Mutating a nanobody against a DUF3572 protein

The target was a DUF3572 domain-containing protein from a Hyphomicrobiales bacterium.

Target sequence: MKVVNRLKVPRTKSGLNFQEAETVGAAGFSFLASEPEYFSRFASITGIDLSDVAETAGTREFLGGVLEYLMNDESLLLSFCQNNNFQPASVRSAQLILSGNNSEH

Starting nanobody, numbered sequentially along the chain: QVQLQESGGGLVQAGGSLRLSCAASAASSGLIAMGWYRQAPGKERAAAAAAIGPNVVLAADSVKGRFTISRDNAKNTVYLQMNSLKPEDTAVYYCAADYFDDTVKRYWGQGTQVTVSS

Co-folded model of the target and the binder:
Amino acid sequence: MKVVNRLKVPRTKSGLNFQEAETVGAAGFSFLASEPEYFSRFASITGIDLSDVAETAGTREFLGGVLEYLMNDESLLLSFCQNNNFQPASVRSAQLILSGNNSEH
Amino acid sequence: QVQLQESGGGLVQAGGSLRLSCAASAASSGLIAMGWYRQAPGKERAAAAAAIGPNVVLAADSVKGRFTISRDNAKNTVYLQMNSLKPEDTAVYYCAADYFDDTVKRYWGQGTQVTVSS
């Protein structure tokens, strides 16, 4: 009897698809919005206001910018990853996909 | 499919108050933001206030201090308390909700008219 082992083979490529990258980005935004001080600092540093959020919050560019911001603050990034069970490498991959800068085309 | 039900609009004299409410029909899973937009006659629709995640609220400079957005996360409902209303606040007010389920999607209410008379 022959058993197909596809489900047991580990993924040898560590890549996110686009939907997975958007999930990470949306989680990053929700994390920044979880505490007023997180969001206030994010908005102050990036210059984002209500109009920017209203027009762009669902876009790849905006979500990629959120992840880029998190990646520039190691303590905040690690808190994000711990709270959401992400690996930091996955956050980097998601950011690259959302910015359109994924070198692994 | 998400449906938004708005209520609370109407006619009010300048200096008066109104409270808008908007309830979203979907479960709370995936909801990332709710907000109020308004479109005055002859103008483009613009964001007036937003509630982002559980604890962040934003308001446009033109309404800051007069409008307060709040959210009941358990009910997926957002409220807009509008105080010290002015004739320039006259507009159709739209509720919007942003959900993430595979992609970010924005859903709109039907709009409710707010008219502020002198």
């Amino acid at each position: 009897m022959k058993v197909v082992n596809r489900l047991k083979v580990p993924r040898t490529k560590s890549g996110l698809n686009f939907q997975e990258a958007e999930t990470v980005g949306a989680a990053g935004f929700s994390f920044l919005a979880s505490e007023p001080e997180y969001f206030s600092r994010f908005a102050s540093i990036t210059g984002i206001d209500l109009s920017d959020v209203a027009e762009t919050a669902g876009t790849r560019e905006f979500l990629g910018g959120v992840l880029e911001y998190l990646m520039n603050d190691e303590s905040l990034l690690l808190s994000f990853c711990q709270n959401n069970n992400f690996q930091p490498a996955s956050v980097r991959s998601a950011q690259l996909i959302l910015s359109g800068n994924n070198s692994e085309h | 499919q998400v449906q938004l039900q708005e209520s609370g609009g109407g006619l009010v004299q300048a200096g008066g108050s109104l409270r808008l409410s908007c309830a979203a029909s979907a479960a709370s899973s995936g909801l990332i933001a709710m907000g109020w937009y308004r479109q005055a006659p002859g103008k483009e629709r613009a964001a007036a206030a937003a509630a982002i995640g559980p604890n962040v609220v934003l308001a446009a400079d033109s309404v800051k201090g007069r409008f307060t957005i709040s959210r009941d996360n358990a009910k997926n409902t957002v409220y807009l308390q509008m105080n010290s209303l002015k004739p320039e606040d006259t507009a159709v007010y739209y509720c919007a909700a942003d959900y993430f389920d595979d992609t970010v999607k924005r859903y709109w209410g039907q709009g409710t008219q707010v008219t502020v008379s002198s």

All structures and binding changes here were computed, not measured.

Round 1. With V104D in CDR3, predicted binding appeared diminished. The binder's Val104 had only grazed target Gly58, and the mutant had no reliable pose. Burying a charge may have been costly, but the contacts could not confirm that.

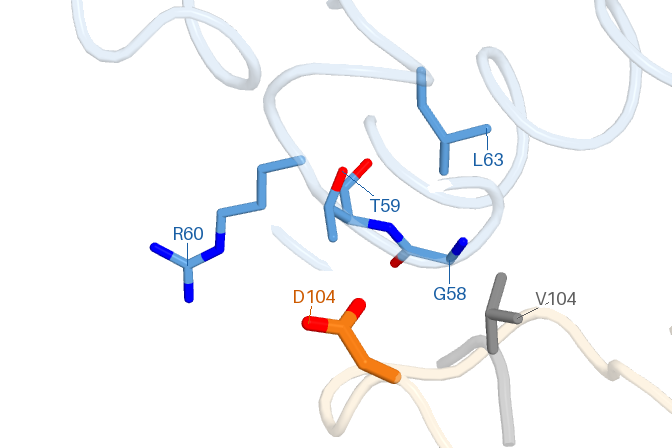
V104D overlaid on the earlier pose near target Gly58 and Thr59, with the old side chain gray, the new one orange and target residues blue. The close-ups each come from a single predicted structure, whose polar contacts are dashed; the discussion ignores those that don't recur across predictions.

Round 2. The P54S form, changed in CDR2, was predicted to perform worse than the incumbent. The binder's Pro54 had brushed target Ala33 and Ser34, and the serine version could not be placed with confidence. Proline restricts the backbone, so it may have helped shape the loop.

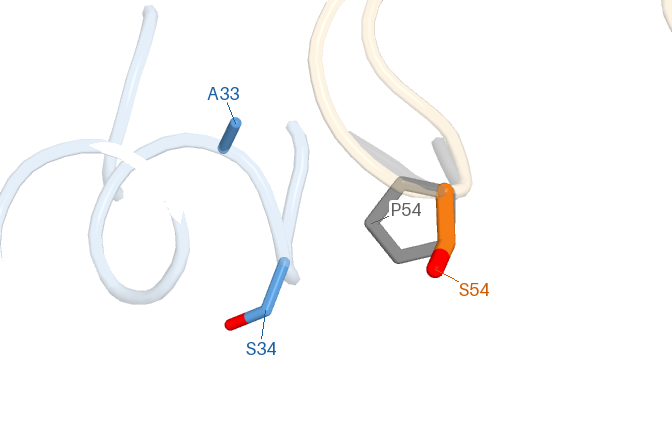
P54S overlaid on the earlier pose beside target Ala33 and Ser34.

Round 3. On N55G/F100V/V104S, predicted binding suffered. The binder's Asn55 in CDR2 had rested on target Pro36, while in CDR3 Phe100 had covered target Ala26 and Val104 had skimmed Gly58. No dependable pose emerged. Each replacement offered less packing surface, though none could be blamed individually.

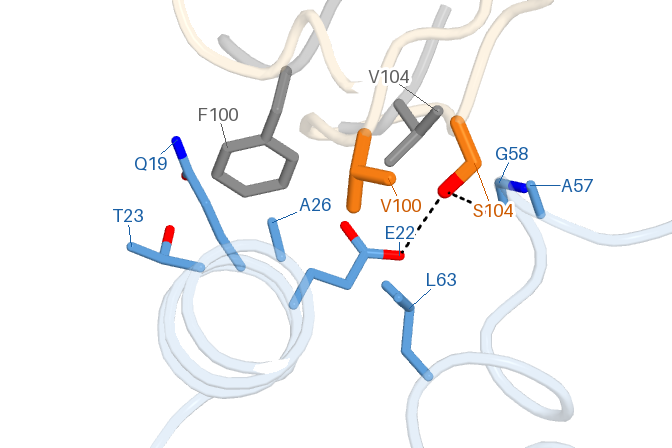
F100V and V104S near target Ala26 and Gly58.

Round 4. Per the model, D98S in CDR3 probably impaired recognition. The binder's Asp98 had hardly reached target Ala57, and the mutant's placement was uncertain. So marginal a contact did not explain the result.

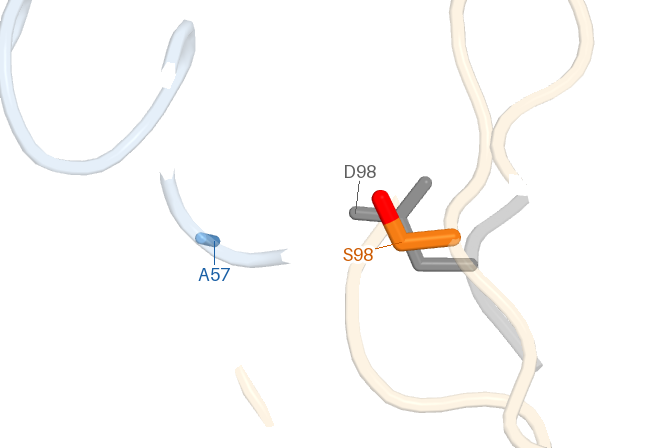
D98S beside target Ala57.

Round 5. Swapping F100I/T103D/R106Y into CDR3 gave a weaker predicted binder, with no trustworthy pose. In the incumbent, Phe100 lay on target Ala26, Thr103 grazed target Glu22, and Arg106 hydrogen-bonded to the backbone of target Ala54. Aspartate might have repelled Glu22, but the other mutations could equally have been responsible.

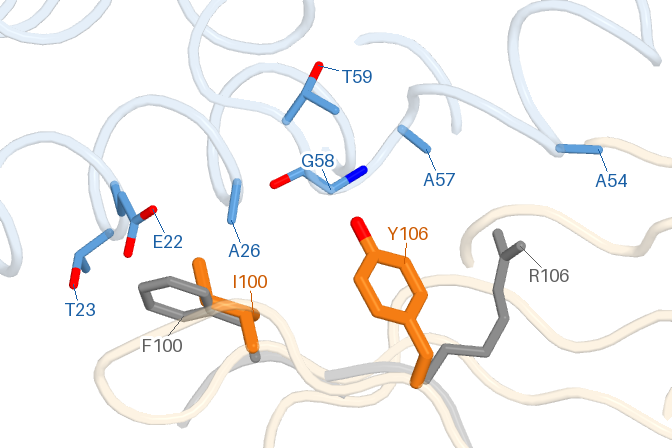
F100I and R106Y overlaid on the earlier pose near target Ala26 and Ala54.

Round 6. With L58R/R106Y, modelled binding appeared diminished and the pose was unresolved. This put a charge in CDR2 where the binder's Leu58 had packed against target Leu50, plausibly a poor match for that greasy surface. It also removed the arginine bonded to target Ala54, so the cause remained ambiguous.

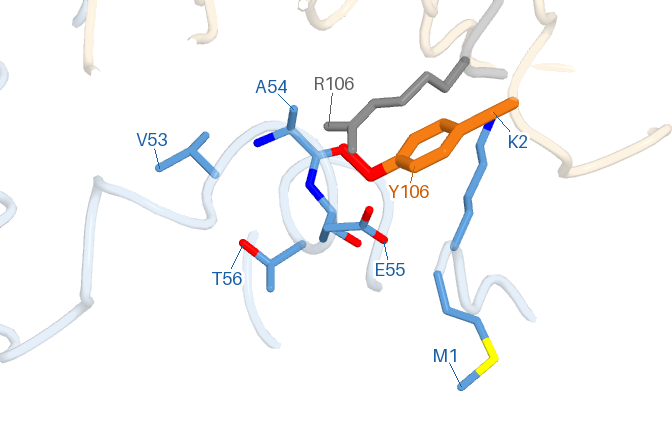
R106Y with target Val53, Ala54, Glu55 and Thr56.

Round 7. The F100T/R106M form was predicted to do worse than the incumbent, still the starting design, and gave no credible pose. Threonine offered target Ala26 less surface than the phenyl ring had, and methionine's side chain could not donate a hydrogen bond to target Ala54. Every loss of Phe100 so far had come with other mutations, leaving its own contribution uncertain.

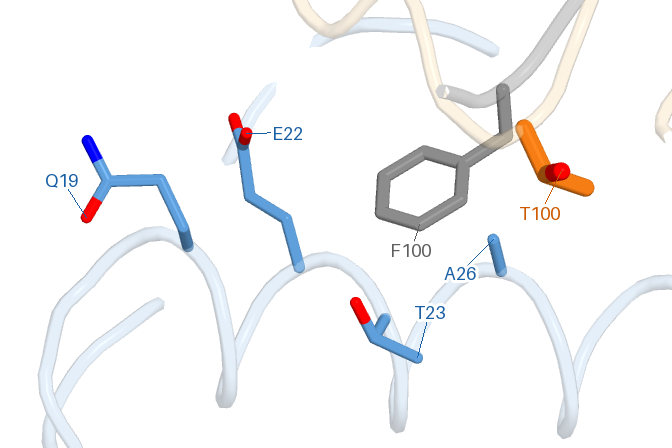
F100T overlaid on the earlier pose near target Glu22, Thr23 and Ala26.

Round 8. On I32L/A50L, predicted binding improved greatly, and this became the incumbent. In CDR1, the binder's Ile32 had only brushed target Ser30, whereas Leu32 packed on both Phe29 and Ser30. In CDR2, Ala50 had scarcely reached target Leu50, whereas the new leucine nestled against target Leu50, Val53 and Ala54. Better filling of nonpolar helical surfaces likely explained the gain, though the credit belonged to the pair.

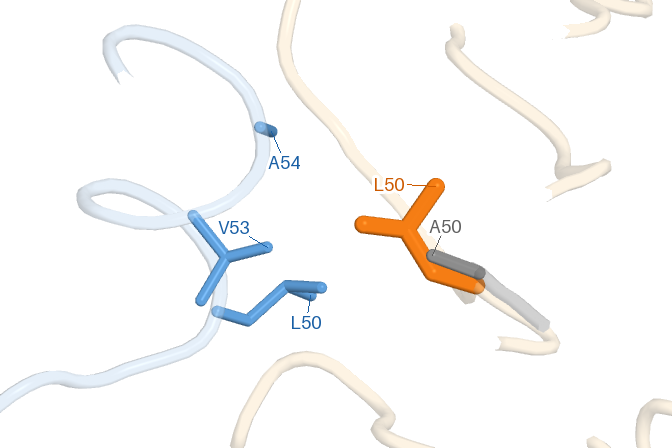
A50L against target Leu50, Val53 and Ala54.

Round 9. Per the model, L32V/L58I probably impaired recognition severely. The binder's Val32 kept the contacts with target Phe29 and Ser30. Leu58, however, had spanned target Phe39, Leu50 and Val53, and Ile58 held only Leu50. The binder's Asn55 also lost a hydrogen bond to the backbone of target Ser34, and Val56 left target Ala33. Isoleucine branches closer to the backbone than leucine and may have fitted poorly, although L32V could have contributed.

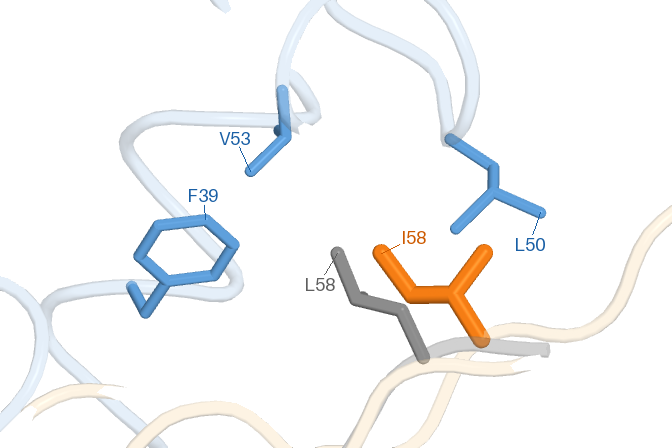
L58I beside target Phe39, Leu50 and Val53.

Round 10. Swapping in A33Y/I52L/D102N gave a stronger predicted binder, the next incumbent. In CDR1, Ala33 had made no consistent contact, while Tyr33 reached target Phe29, Val53 and Ala57. In CDR2, Leu52 kept Ile52's contacts with target Phe29 and Phe39 but gave up target Ala33. In CDR3, Asp102 had grazed target Glu22, while Asn102 settled against Gln19. The binder's Val56 also gained target Glu35 and Pro36, although Asn55 lost its bond to Ser34. Added nonpolar packing and removal of a negative charge near Glu22 were both plausible causes.

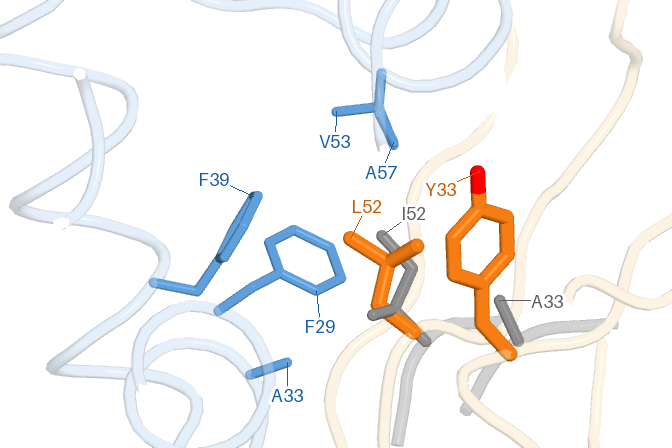
I52L and A33Y among target Phe29, Ala33, Phe39, Val53 and Ala57.

Round 11. With L50A/N102D, which restored the starting residues there, predicted binding appeared sharply diminished. The binder's Ala50 lost target Val53 and Ala54 and only skimmed target Leu50. Asp102 merely brushed target Gln19 and Glu22, and Tyr33 slipped off target Phe29 and Ala57. New contacts from the binder's Leu32 to target Ala26 and Phe29, and a hydrogen bond from framework Tyr37 to the target's Ala54 backbone, did not compensate. A hydrophobic gap, charge repulsion or both could have been responsible.

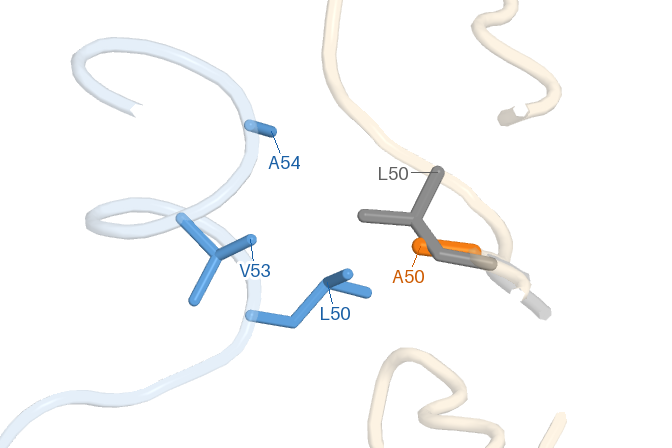
L50A facing target Leu50, Val53 and Ala54.

Round 12. The L50I/N102Q/T103S form was predicted to perform worse than the incumbent. The binder's Ile50 retained target Leu50 and Ala54 but missed Val53. Gln102 still lay against target Gln19, and Ser103 grazed Glu22 as threonine had. The lost Val53 contact suggested that leucine's shape mattered, although L50I was not tested alone.

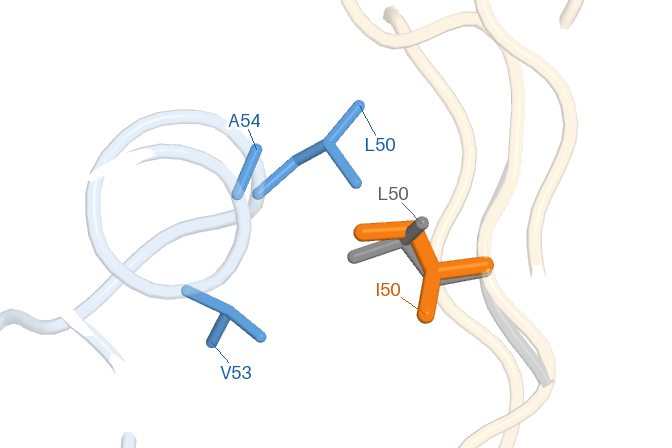
L50I beside target Leu50, Val53 and Ala54.

Round 13. On R106K, predicted binding was essentially unaffected, and the incumbent stayed. The binder's Lys106 only brushed target Ala54, losing arginine's hydrogen bond to its backbone. Meanwhile the binder's Tyr37 bonded to that residue's backbone and Leu32 gained target Phe29. Arginine's bond thus looked replaceable, at least with the positive charge retained.

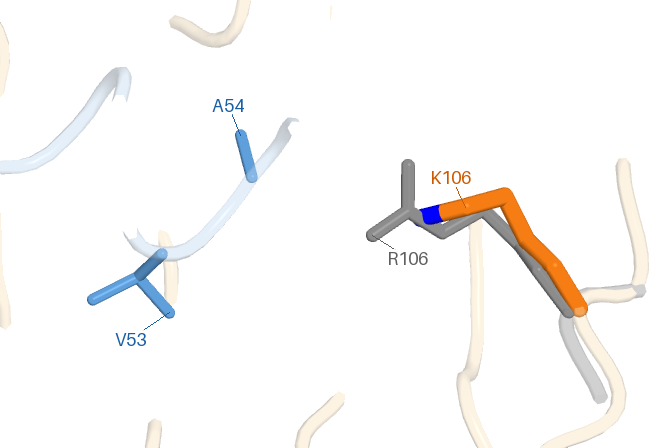
R106K near target Val53 and Ala54.

Round 14. Per the model, L52A/N55V probably impaired recognition badly. The binder's Leu52 had bridged target Phe29 and Phe39, but alanine reached only Phe29. Val55 stayed on target Pro36, as asparagine had. The binder's Tyr33 also lost target Phe29, and Val56 lost Glu35 and Pro36. Shortening residue 52 may have hollowed out the packing between the aromatic rings, with valine's share unknown.

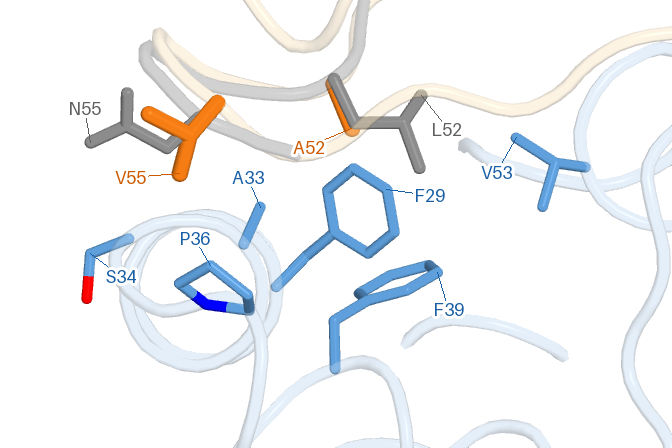
L52A and N55V near target Phe29, Pro36 and Phe39.

Round 15. Swapping in Y33I gave a stronger predicted binder, which became the incumbent. The binder's Ile33 kept target Phe29 but gave up tyrosine's contacts with Val53 and Ala57, while neighboring Leu32 gained Phe29. The smaller side chain perhaps let CDR1 sit more comfortably against that ring, so fit seemed to count for more than reach.

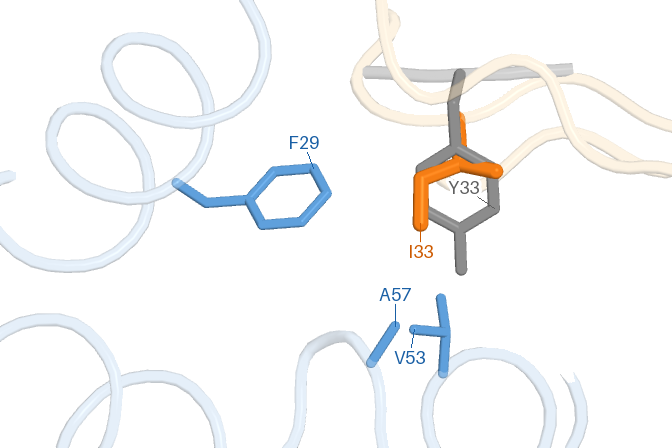
Y33I with target Phe29, Val53 and Ala57.

Round 16. With N55I, predicted binding appeared diminished. The binder's Ile55 still rested on target Pro36, but Leu32 lost target Phe29 and Val56 lost Glu35. Asparagine tolerates turn conformations that isoleucine and valine disfavor, so the loop may have shifted. That would also fit round 14.

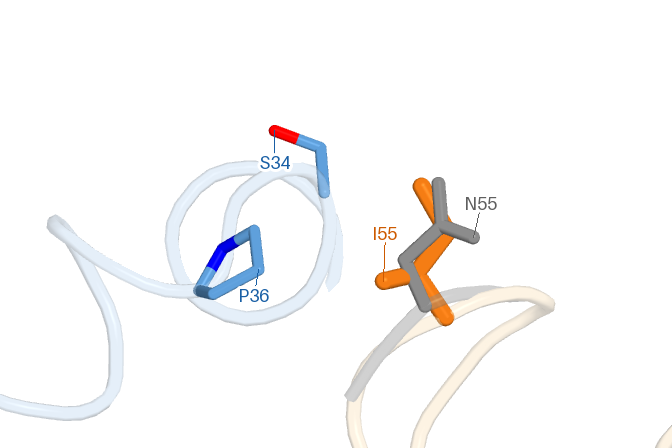
N55I beside target Ser34 and Pro36.

The best design came from round 15 and carried I32L/A33I/A50L/I52L/D102N. It had a confidently modelled interface and was predicted to bind far better than the start.

Final sequence: QVQLQESGGGLVQAGGSLRLSCAASAASSGLLIMGWYRQAPGKERAAAALALGPNVVLAADSVKGRFTISRDNAKNTVYLQMNSLKPEDTAVYYCAADYFDNTVKRYWGQGTQVTVSS

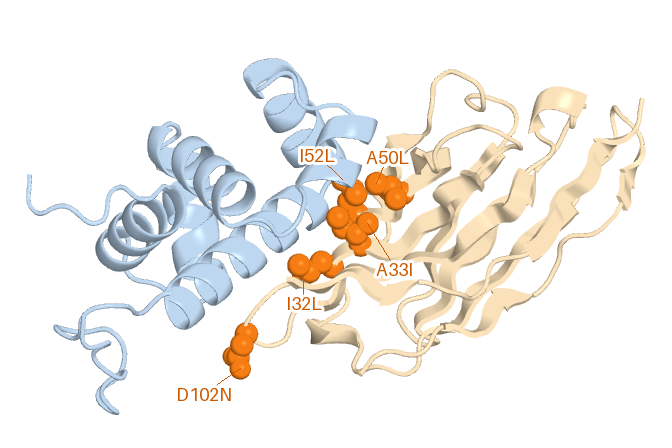
The final complex, with the target pale blue, the binder pale orange and side chains that differ from the start as orange spheres.

Overall, the predictions favored well-fitted aliphatic side chains on the target's nonpolar helical faces. The binder's Leu50 covered target Leu50, Val53 and Ala54, flanked by framework Tyr37 and Ala47, while Leu58 spanned target Phe39, Leu50 and Val53. The binder's Leu52 bridged target Phe29 and Phe39, and Leu32 and Ile33 met Phe29, with isoleucine preferred over tyrosine at 33. Around target Pro36, the favored design kept the binder's Pro54, Asn55 and Val56.

In CDR3, it kept Asp98 and placed Phe100 over target Glu22, Thr23 and Ala26, neutral Asn102 against Gln19, Thr103 in a hydrogen bond with Glu22, and Val104 by Gly58. Arginine or lysine served at 106.

Single mutations argued against serine at binder positions 54 or 98, isoleucine at 55 and aspartate at 104. Combined mutations, less conclusively, argued against shrinking 50, 52 or 100, isoleucine at 50 or 58, arginine at 58, and acidic side chains near target Glu22.